# Recognition of Internal Virion Protein A by a Nanobody

The target is Internal virion protein A, from Gyeongsanvirus.

Target sequence: MNGLPSEMNLLLGFRTSNRLYAVVWGEEIVAVFGIGGVPGVIGFPWMLASPSLSKIRKSFLRECREYVAGMLQEYRHLENYVWAKNEVHIQWLKWLGFEFEPAAPFGINDEPFHRFYRSM

Starting nanobody, numbered sequentially like the target: QVQLVESGGGLVQPGGSLRLSCAASGFTLRDRYSSWVRQAPGEGFEWVSSIYGKGHTSDGDSAKGRFTTSRDDAKNTLYLQMSNLQPEDTGVYYCATTEMVDGIPLDVSWGQGTQVTVSS

Computed backbone of the complex, before any changes:
Amino acid sequence: MNGLPSEMNLLLGFRTSNRLYAVVWGEEIVAVFGIGGVPGVIGFPWMLASPSLSKIRKSFLRECREYVAGMLQEYRHLENYVWAKNEVHIQWLKWLGFEFEPAAPFGINDEPFHRFYRSM
Amino acid sequence: QVQLVESGGGLVQPGGSLRLSCAASGFTLRDRYSSWVRQAPGEGFEWVSSIYGKGHTSDGDSAKGRFTTSRDDAKNTLYLQMSNLQPEDTGVYYCATTEMVDGIPLDVSWGQGTQVTVSS
Repeated sequence: MNGLPSEMNLLLGFRTSNRLYAVVWGEEIVAVFGIGGVPGVIGFPWMLASPSLSKIRKSFLRECREYVAGMLQEYRHLENYVWAKNEVHIQWLKWLGFEFEPAAPFGINDEPFHRFYRSM
Repeated sequence: QVQLVESGGGLVQPGGSLRLSCAASGFTLRDRYSSWVRQAPGEGFEWVSSIYGKGHTSDGDSAKGRFTTSRDDAKNTLYLQMSNLQPEDTGVYYCATTEMVDGIPLDVSWGQGTQVTVSS
């Protein structure tokens, strides 16, 4: 469903300084992404995706660069953490220009995560 | 009521040291992405350093090699140990925390700031 993602931008609602978007294919929500944090200082881009996102991967990634550019303008420094075994998301983040720290234990299960970041 | 209160600022000569504190109440710092942020006169906000998770720290360019961020979970207090201070470090220093749930940033809380002045 090629027009619905923009109309569904508000499925989860906004919190203070947070922007949130739903990616819809047909009647299925295949991803939710957004950013929060401290405008002008540090932003935390995030995404929750189903396996179905792969069906529109090329168009989704093509648009993500403009979203990341806008996030950098608003927050000036972006970072978050990605599970080290999530090879697909790591490659997407690298393609989007993020830099990576070596993986380290993180969270309650001490699973390996990379800190990724991009600054203006 | 959620509150962050910075303290420890003051006047110091170039080359000197200060330790800033940020006492949190109404929530637990252990679960937050916590940052030190500063604003020099006439400038925008600048990310100084952060601490998250089990004590993983990240430093902005201005902090590397000179400033150390730490967190005392028992006292629910964030610290910034600053050394070799220079006039360009003058500004108001804030602690800012971002509530994080599985990497998704939610609420942001700010303190009122503490003034650091580096002058001979």

All structures and binding effects described here are computed predictions, not measurements.

## CDR2 and the surface around target Tyr81

The first variant carries Ser58Tyr, replacing a serine that hydrogen-bonds to target Arg115. Its predicted affinity falls far below that of the starting design. The tyrosine lies against target Tyr81, Glu101 and Arg115 and bonds to Tyr81, but binder His56 loses its bonds to Tyr81 and Glu101. The large ring may gain its contacts at its neighbor's expense.

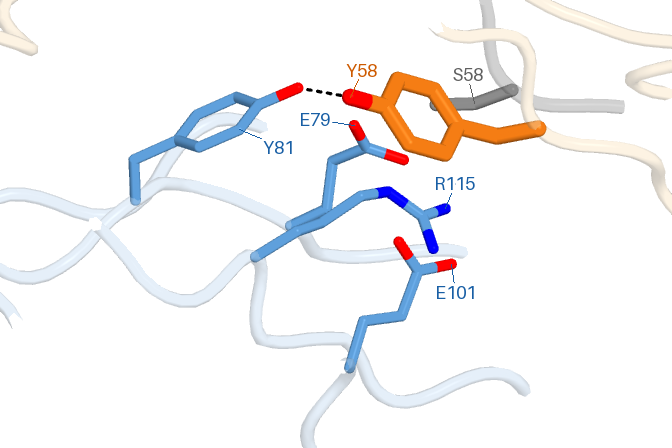
Ser58Tyr, with the old side chain gray, the new one orange, and target Glu79, Tyr81, Glu101 and Arg115 blue. Here and below, any dashes link polar atoms that lie close in one sampled model; the discussion ignores those that don't recur across predictions.

Tyr52Arg replaces a ring that rests on target Tyr81 and Phe106. The substitution appears highly detrimental to modelled binding. The arginine forms a salt bridge with target Glu101 but approaches the positive Arg115, and binder His56 again loses both hydrogen bonds. These costs probably outweigh the new ion pair.

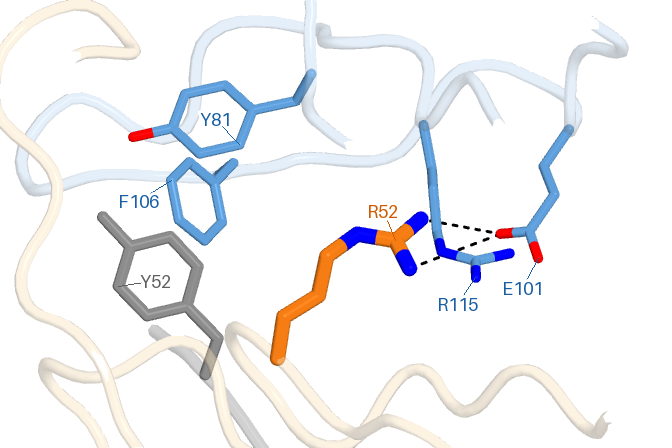
Tyr52Arg beside target Tyr81, Glu101, Phe106 and Arg115.

## The loops around target Phe44

Met100Ile alters a CDR3 residue lying against target Phe44. The computed effect is strongly unfavorable, and the starting design remains the current lead. No reliable complex emerges, so contacts cannot explain the loss, although isoleucine's branching may fit poorly here.

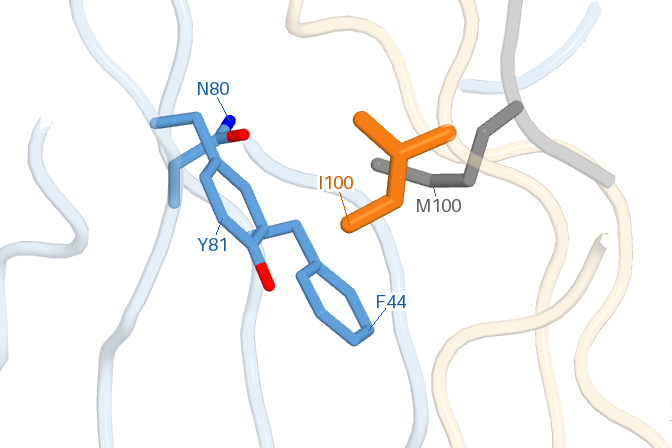
Met100Ile near target Phe44, Asn80 and Tyr81.

The next variant combines Tyr33Asn, Tyr52Arg and His56Asn. Binder Tyr33 touches target Ile42 and Phe44 and bonds to Glu79, binder Tyr52 meets target Tyr81 and Phe106, and binder His56 bonds to target Tyr81 and Glu101. With all three substitutions in place, the nanobody is predicted to outbind the starting design and becomes the current lead.

Asn33 still touches target Phe44, Arg52 lies along target Tyr81 and Phe106 and bonds to Asn80, and Asn56 bonds to the backbone of target Pro105. Binder Ser58 shifts its hydrogen bond to target Glu79. Since Tyr52Arg alone fares badly, smaller neighbors may let the arginine settle differently, but no single substitution can take the credit.

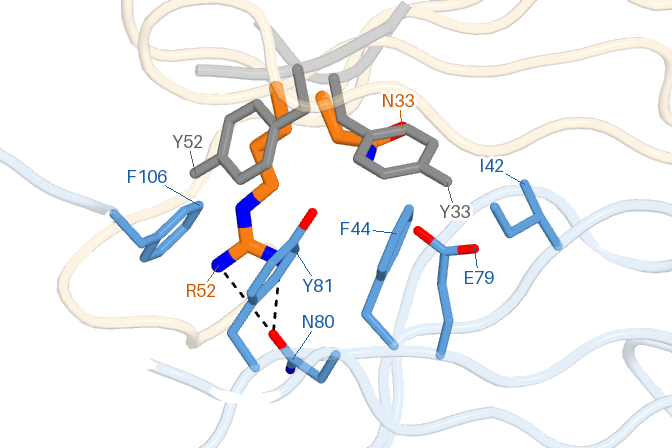
Tyr33Asn and Tyr52Arg with target Ile42, Phe44, Glu79, Asn80, Tyr81 and Phe106.

## CDR3 and the surface around target Gly37

Ala96Leu, Met100Leu and Pro105Phe come together. The alanine grazes target Val38, the methionine meets Phe44, and the proline sits against Gly36, Phe44 and Trp46. This variant is expected to engage the target far less tightly than the current lead does. Leu96 reaches target Ile42, but binder Trp47 loses target Val41 and Ile42, and Phe105 lacks the proline's contact with target Trp46. Added bulk may unseat the surrounding packing.

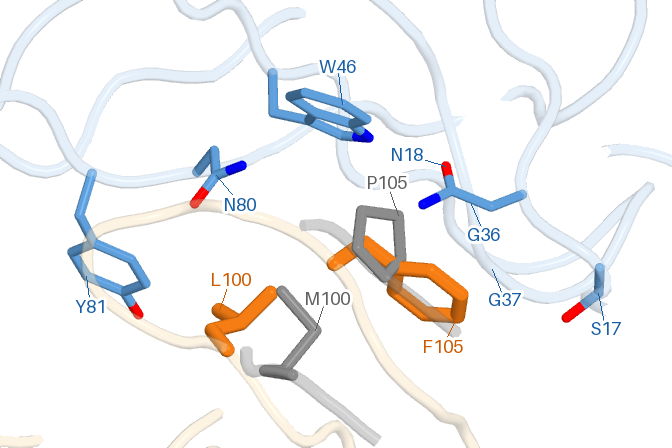
Pro105Phe and Met100Leu near target Gly36, Gly37, Trp46 and Tyr81.

Val101Ala, Gly103Ala and Val108Leu change, respectively, a residue with no lasting contact, a glycine whose backbone bonds to target Asn80, and a valine resting on target Gly37. Predicted affinity decreases sharply. The variant cannot be placed on the target with confidence, leaving the responsible substitution unknown.

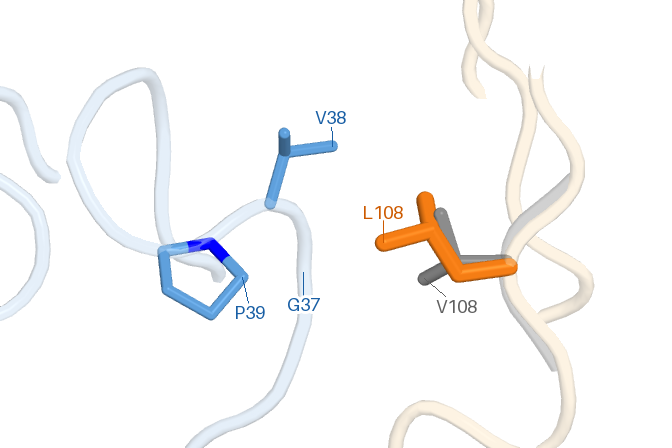
Val108Leu, overlaid on the earlier design's pose, near target Gly37, Val38 and Pro39.

Val108Thr changes only the valine against target Gly37. It appears beneficial to modelled binding and joins the current lead. Threonine has nearly valine's shape but carries a hydroxyl, and it hydrogen-bonds to the backbone of that glycine. Satisfying a polar backbone group without adding bulk is the likely advantage.

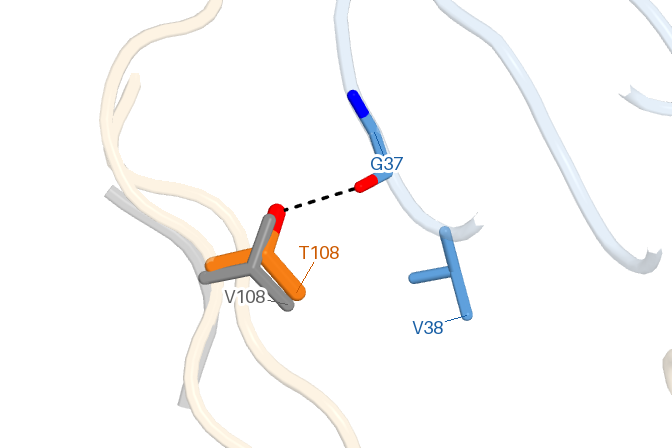
Val108Thr beside target Gly37 and Val38.

Ser58His, Gly103Ser and Thr108Ala replace residues bonded to target Glu79, Asn80 and Gly37, respectively. The predicted effect on binding is very unfavorable. His58 bonds to target Tyr81, Glu101 and Arg115, and Ser103 keeps the backbone bond, but Ala108 gives up the threonine's bond and binder Asn56 leaves target Phe106. The new hydrogen bonds apparently do not repay these losses.

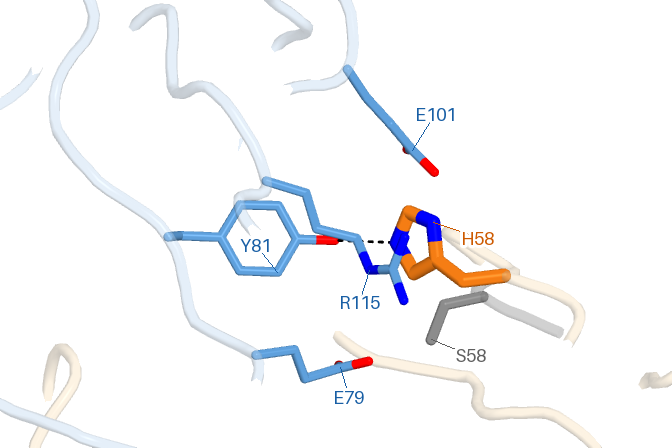
Ser58His among target Glu79, Tyr81, Glu101 and Arg115.

## CDR2 between target Phe106 and Glu79

Asn56Phe replaces a residue that bonds to the backbone of target Pro105 and touches Phe106. With it in place, the binder is predicted to roughly match the current lead, which is retained. The ring lies against target Ala104 and Phe106, so nonpolar contact may compensate for the missing hydrogen bond.

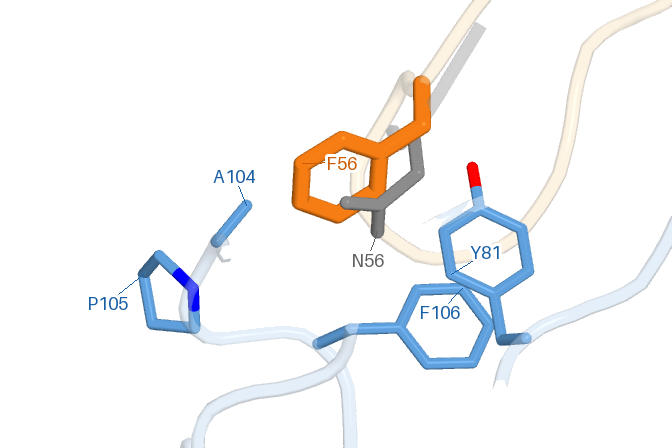
Asn56Phe near target Tyr81, Ala104, Pro105 and Phe106.

Ser58Asp puts a charge where serine bonds to target Glu79 and touches Arg115. In the prediction, this variant holds the target much less tightly than the current lead does. Aspartate pairs with target Arg115 but also lies near Glu79 and Glu101, whose repulsion probably outweighs the salt bridge.

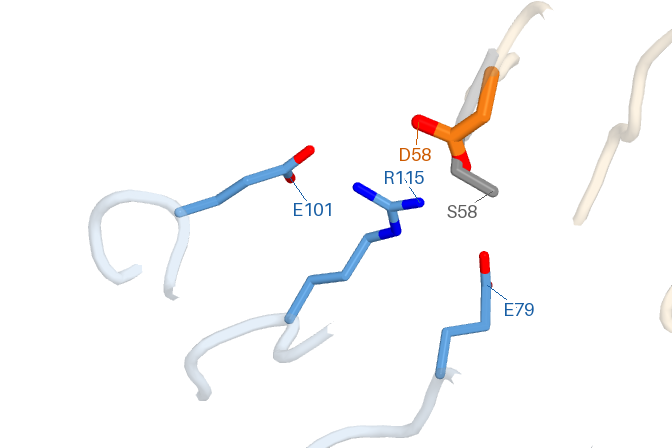
Ser58Asp among target Glu79, Glu101 and Arg115.

Ser35Arg, Arg52Gln and Ser58Glu alter a CDR1 serine at the edge of target Ile42 and the residues bonded to target Asn80 and Glu79. Computed affinity drops steeply. There is no dependable structure to inspect, though glutamate could face the same acidic neighbors as aspartate.

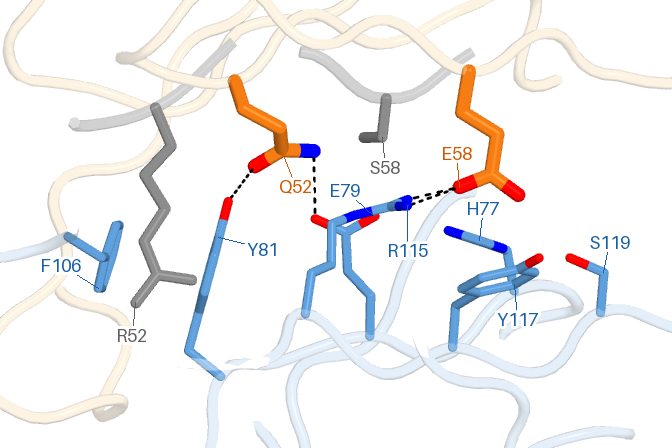
Arg52Gln and Ser58Glu near target Glu79, Tyr81, Phe106 and Arg115.

Ser50Val changes another serine that only brushes target Ile42. It appears largely inconsequential for predicted binding and is not kept. Valine makes fuller contact with that isoleucine, while binder Arg52 trades its bond to target Asn80 for Glu79 and Tyr81, nearing the positive Arg115. Binder Ser58 loses its bond to target Glu79, so gains and losses plausibly cancel.

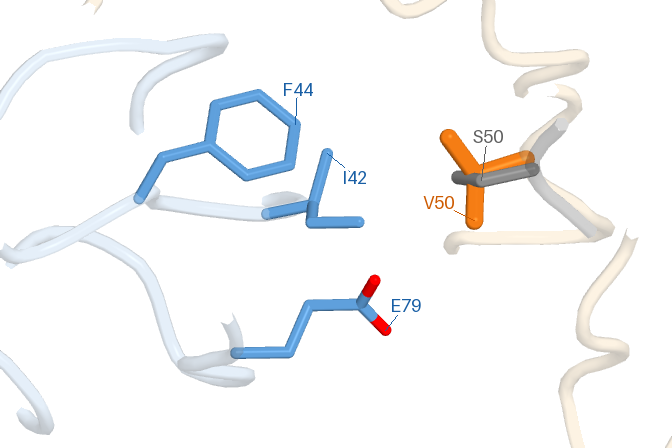
Ser50Val near target Ile42, Phe44 and Glu79.

## CDR3 at target Trp46, with CDR2 alongside

Lys54Arg, Ser58Gly and Ile104Tyr are combined next. The lysine forms a salt bridge with target Asp110, the serine bonds to Glu79, and the isoleucine nestles against Trp46 and Leu48. The modelled effect is strongly unfavorable for binding. Without a trustworthy complex, the loss cannot be traced to any one contact.

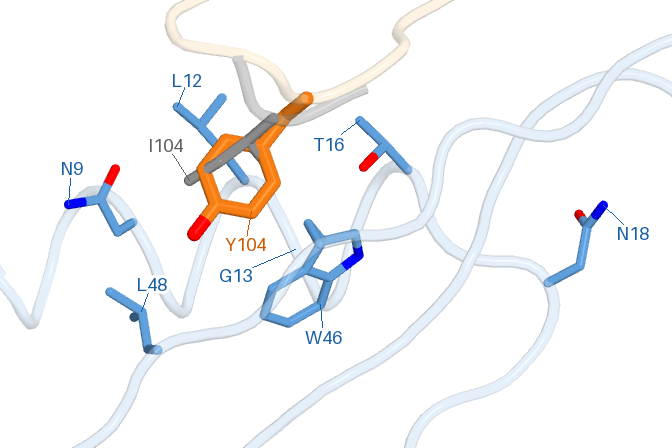
Ile104Tyr near target Leu12, Asn18, Trp46 and Leu48.

Ser58Asn, Pro105Phe and Asp107Pro replace the same serine, the proline against target Gly36, Phe44 and Trp46, and an aspartate skimming target Thr16 and Ser17. With these in place, the binder is expected to fall far short of the current lead. Its placement is uncertain. Both variants containing Pro105Phe fare badly, but neither isolates it.

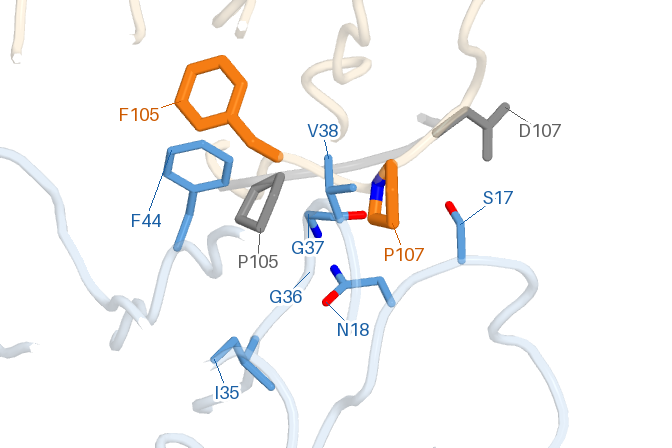
Pro105Phe and Asp107Pro, overlaid on the earlier design's pose, near target Ser17, Asn18, Gly36 and Phe44.

Ser58Asn, Thr98Ile and Gly103Lys change residues that contact target Glu79, Phe44 and Asn80, respectively. The binder bearing them is predicted to engage far less tightly than the current lead does. No clear binding mode emerges. Losing glycine's flexibility could strain CDR3, but the other substitutions may matter as much.

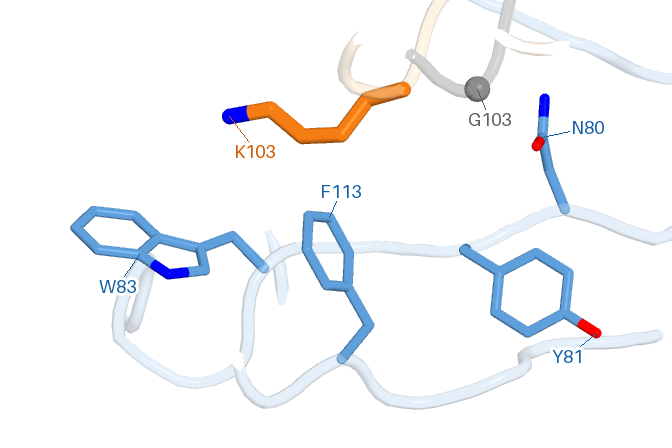
Gly103Lys near target Asn80, Tyr81, Trp83 and Phe113.

Ile104Gly removes the side chain that meets target Trp46 and Leu48. Predicted affinity decreases greatly. Although no convincing complex results, this single substitution suggests that the isoleucine supplies important hydrophobic packing, restrains the loop, or both.

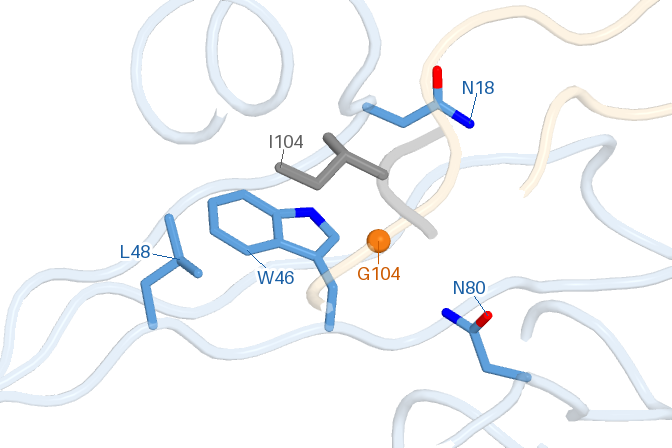
Ile104Gly near target Asn18, Trp46, Leu48 and Asn80.

Ser50Arg, Gly53Leu and Ile104Arg alter two residues lightly touching target Ile42 and Phe106, along with that same isoleucine. The computed effect is highly unfavorable, and the bound geometry is unresolved. A charge would probably suit target Trp46 and Leu48 poorly, though crowding in CDR2 may also contribute.

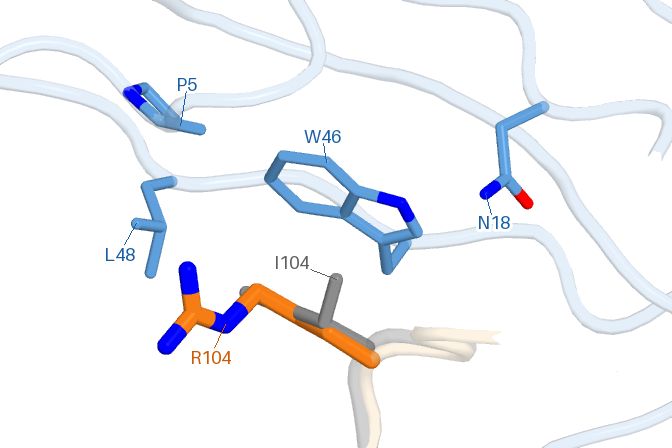
Ile104Arg near target Pro5, Asn18, Trp46 and Leu48.

## CDR1 against target Phe44

Asn33Phe replaces the asparagine touching target Phe44. Its predicted effect is strongly unfavorable relative to the current lead. The ring contacts target Ile42, Phe44 and Glu79, as the original tyrosine does, but cannot hydrogen-bond to the glutamate. Covering a carboxylate without offering a polar partner is a plausible cost.

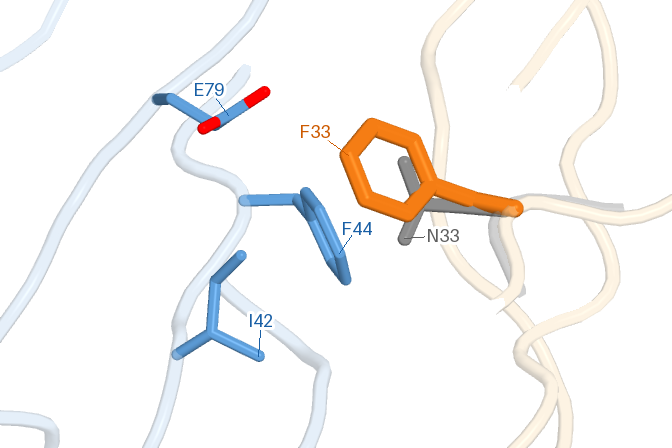
Asn33Phe beside target Ile42, Phe44 and Glu79.

## The interface as a whole

The best design carries Tyr33Asn, Tyr52Arg, His56Asn and Val108Thr. It is predicted to bind far better than the starting nanobody, through a confidently modelled interface.

Final sequence: QVQLVESGGGLVQPGGSLRLSCAASGFTLRDRNSSWVRQAPGEGFEWVSSIRGKGNTSDGDSAKGRFTTSRDDAKNTLYLQMSNLQPEDTGVYYCATTEMVDGIPLDTSWGQGTQVTVSS

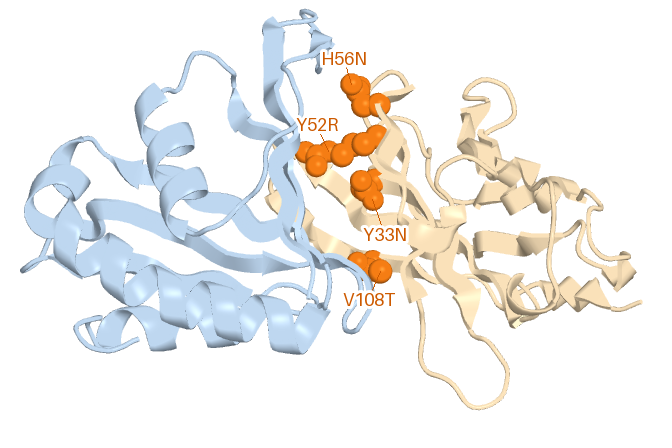
The final complex, with the target pale blue, the binder pale orange and the substituted side chains as orange spheres.

The predictions favor a closely fitted, largely nonpolar center. Binder Thr98, Met100, Ile104 and Pro105 cover target Phe44, Trp46 and Leu48, with the most direct evidence for keeping Met100 and Ile104. The binder's framework residues Val37, Phe45, Trp47 and Trp110, never varied, extend this packing to target Val38, Val41 and Ile42.

Around that center, they favor compact polar side chains on the binder: Asn33 and Asn56 together with the longer Arg52, serine at 58, and threonine at 108 to reach the target backbone. Binder Lys54 and Gly103 retain their links to target Asp110 and Asn80, though neither is tested alone. Binder position 56 tolerates phenylalanine, and position 50 valine.

The predictions argue against a large ring or negative charge at binder position 58, phenylalanine at 33, and arginine at 52 without its accompanying substitutions. On this target, an added contact tends not to help when it displaces those of its neighbors.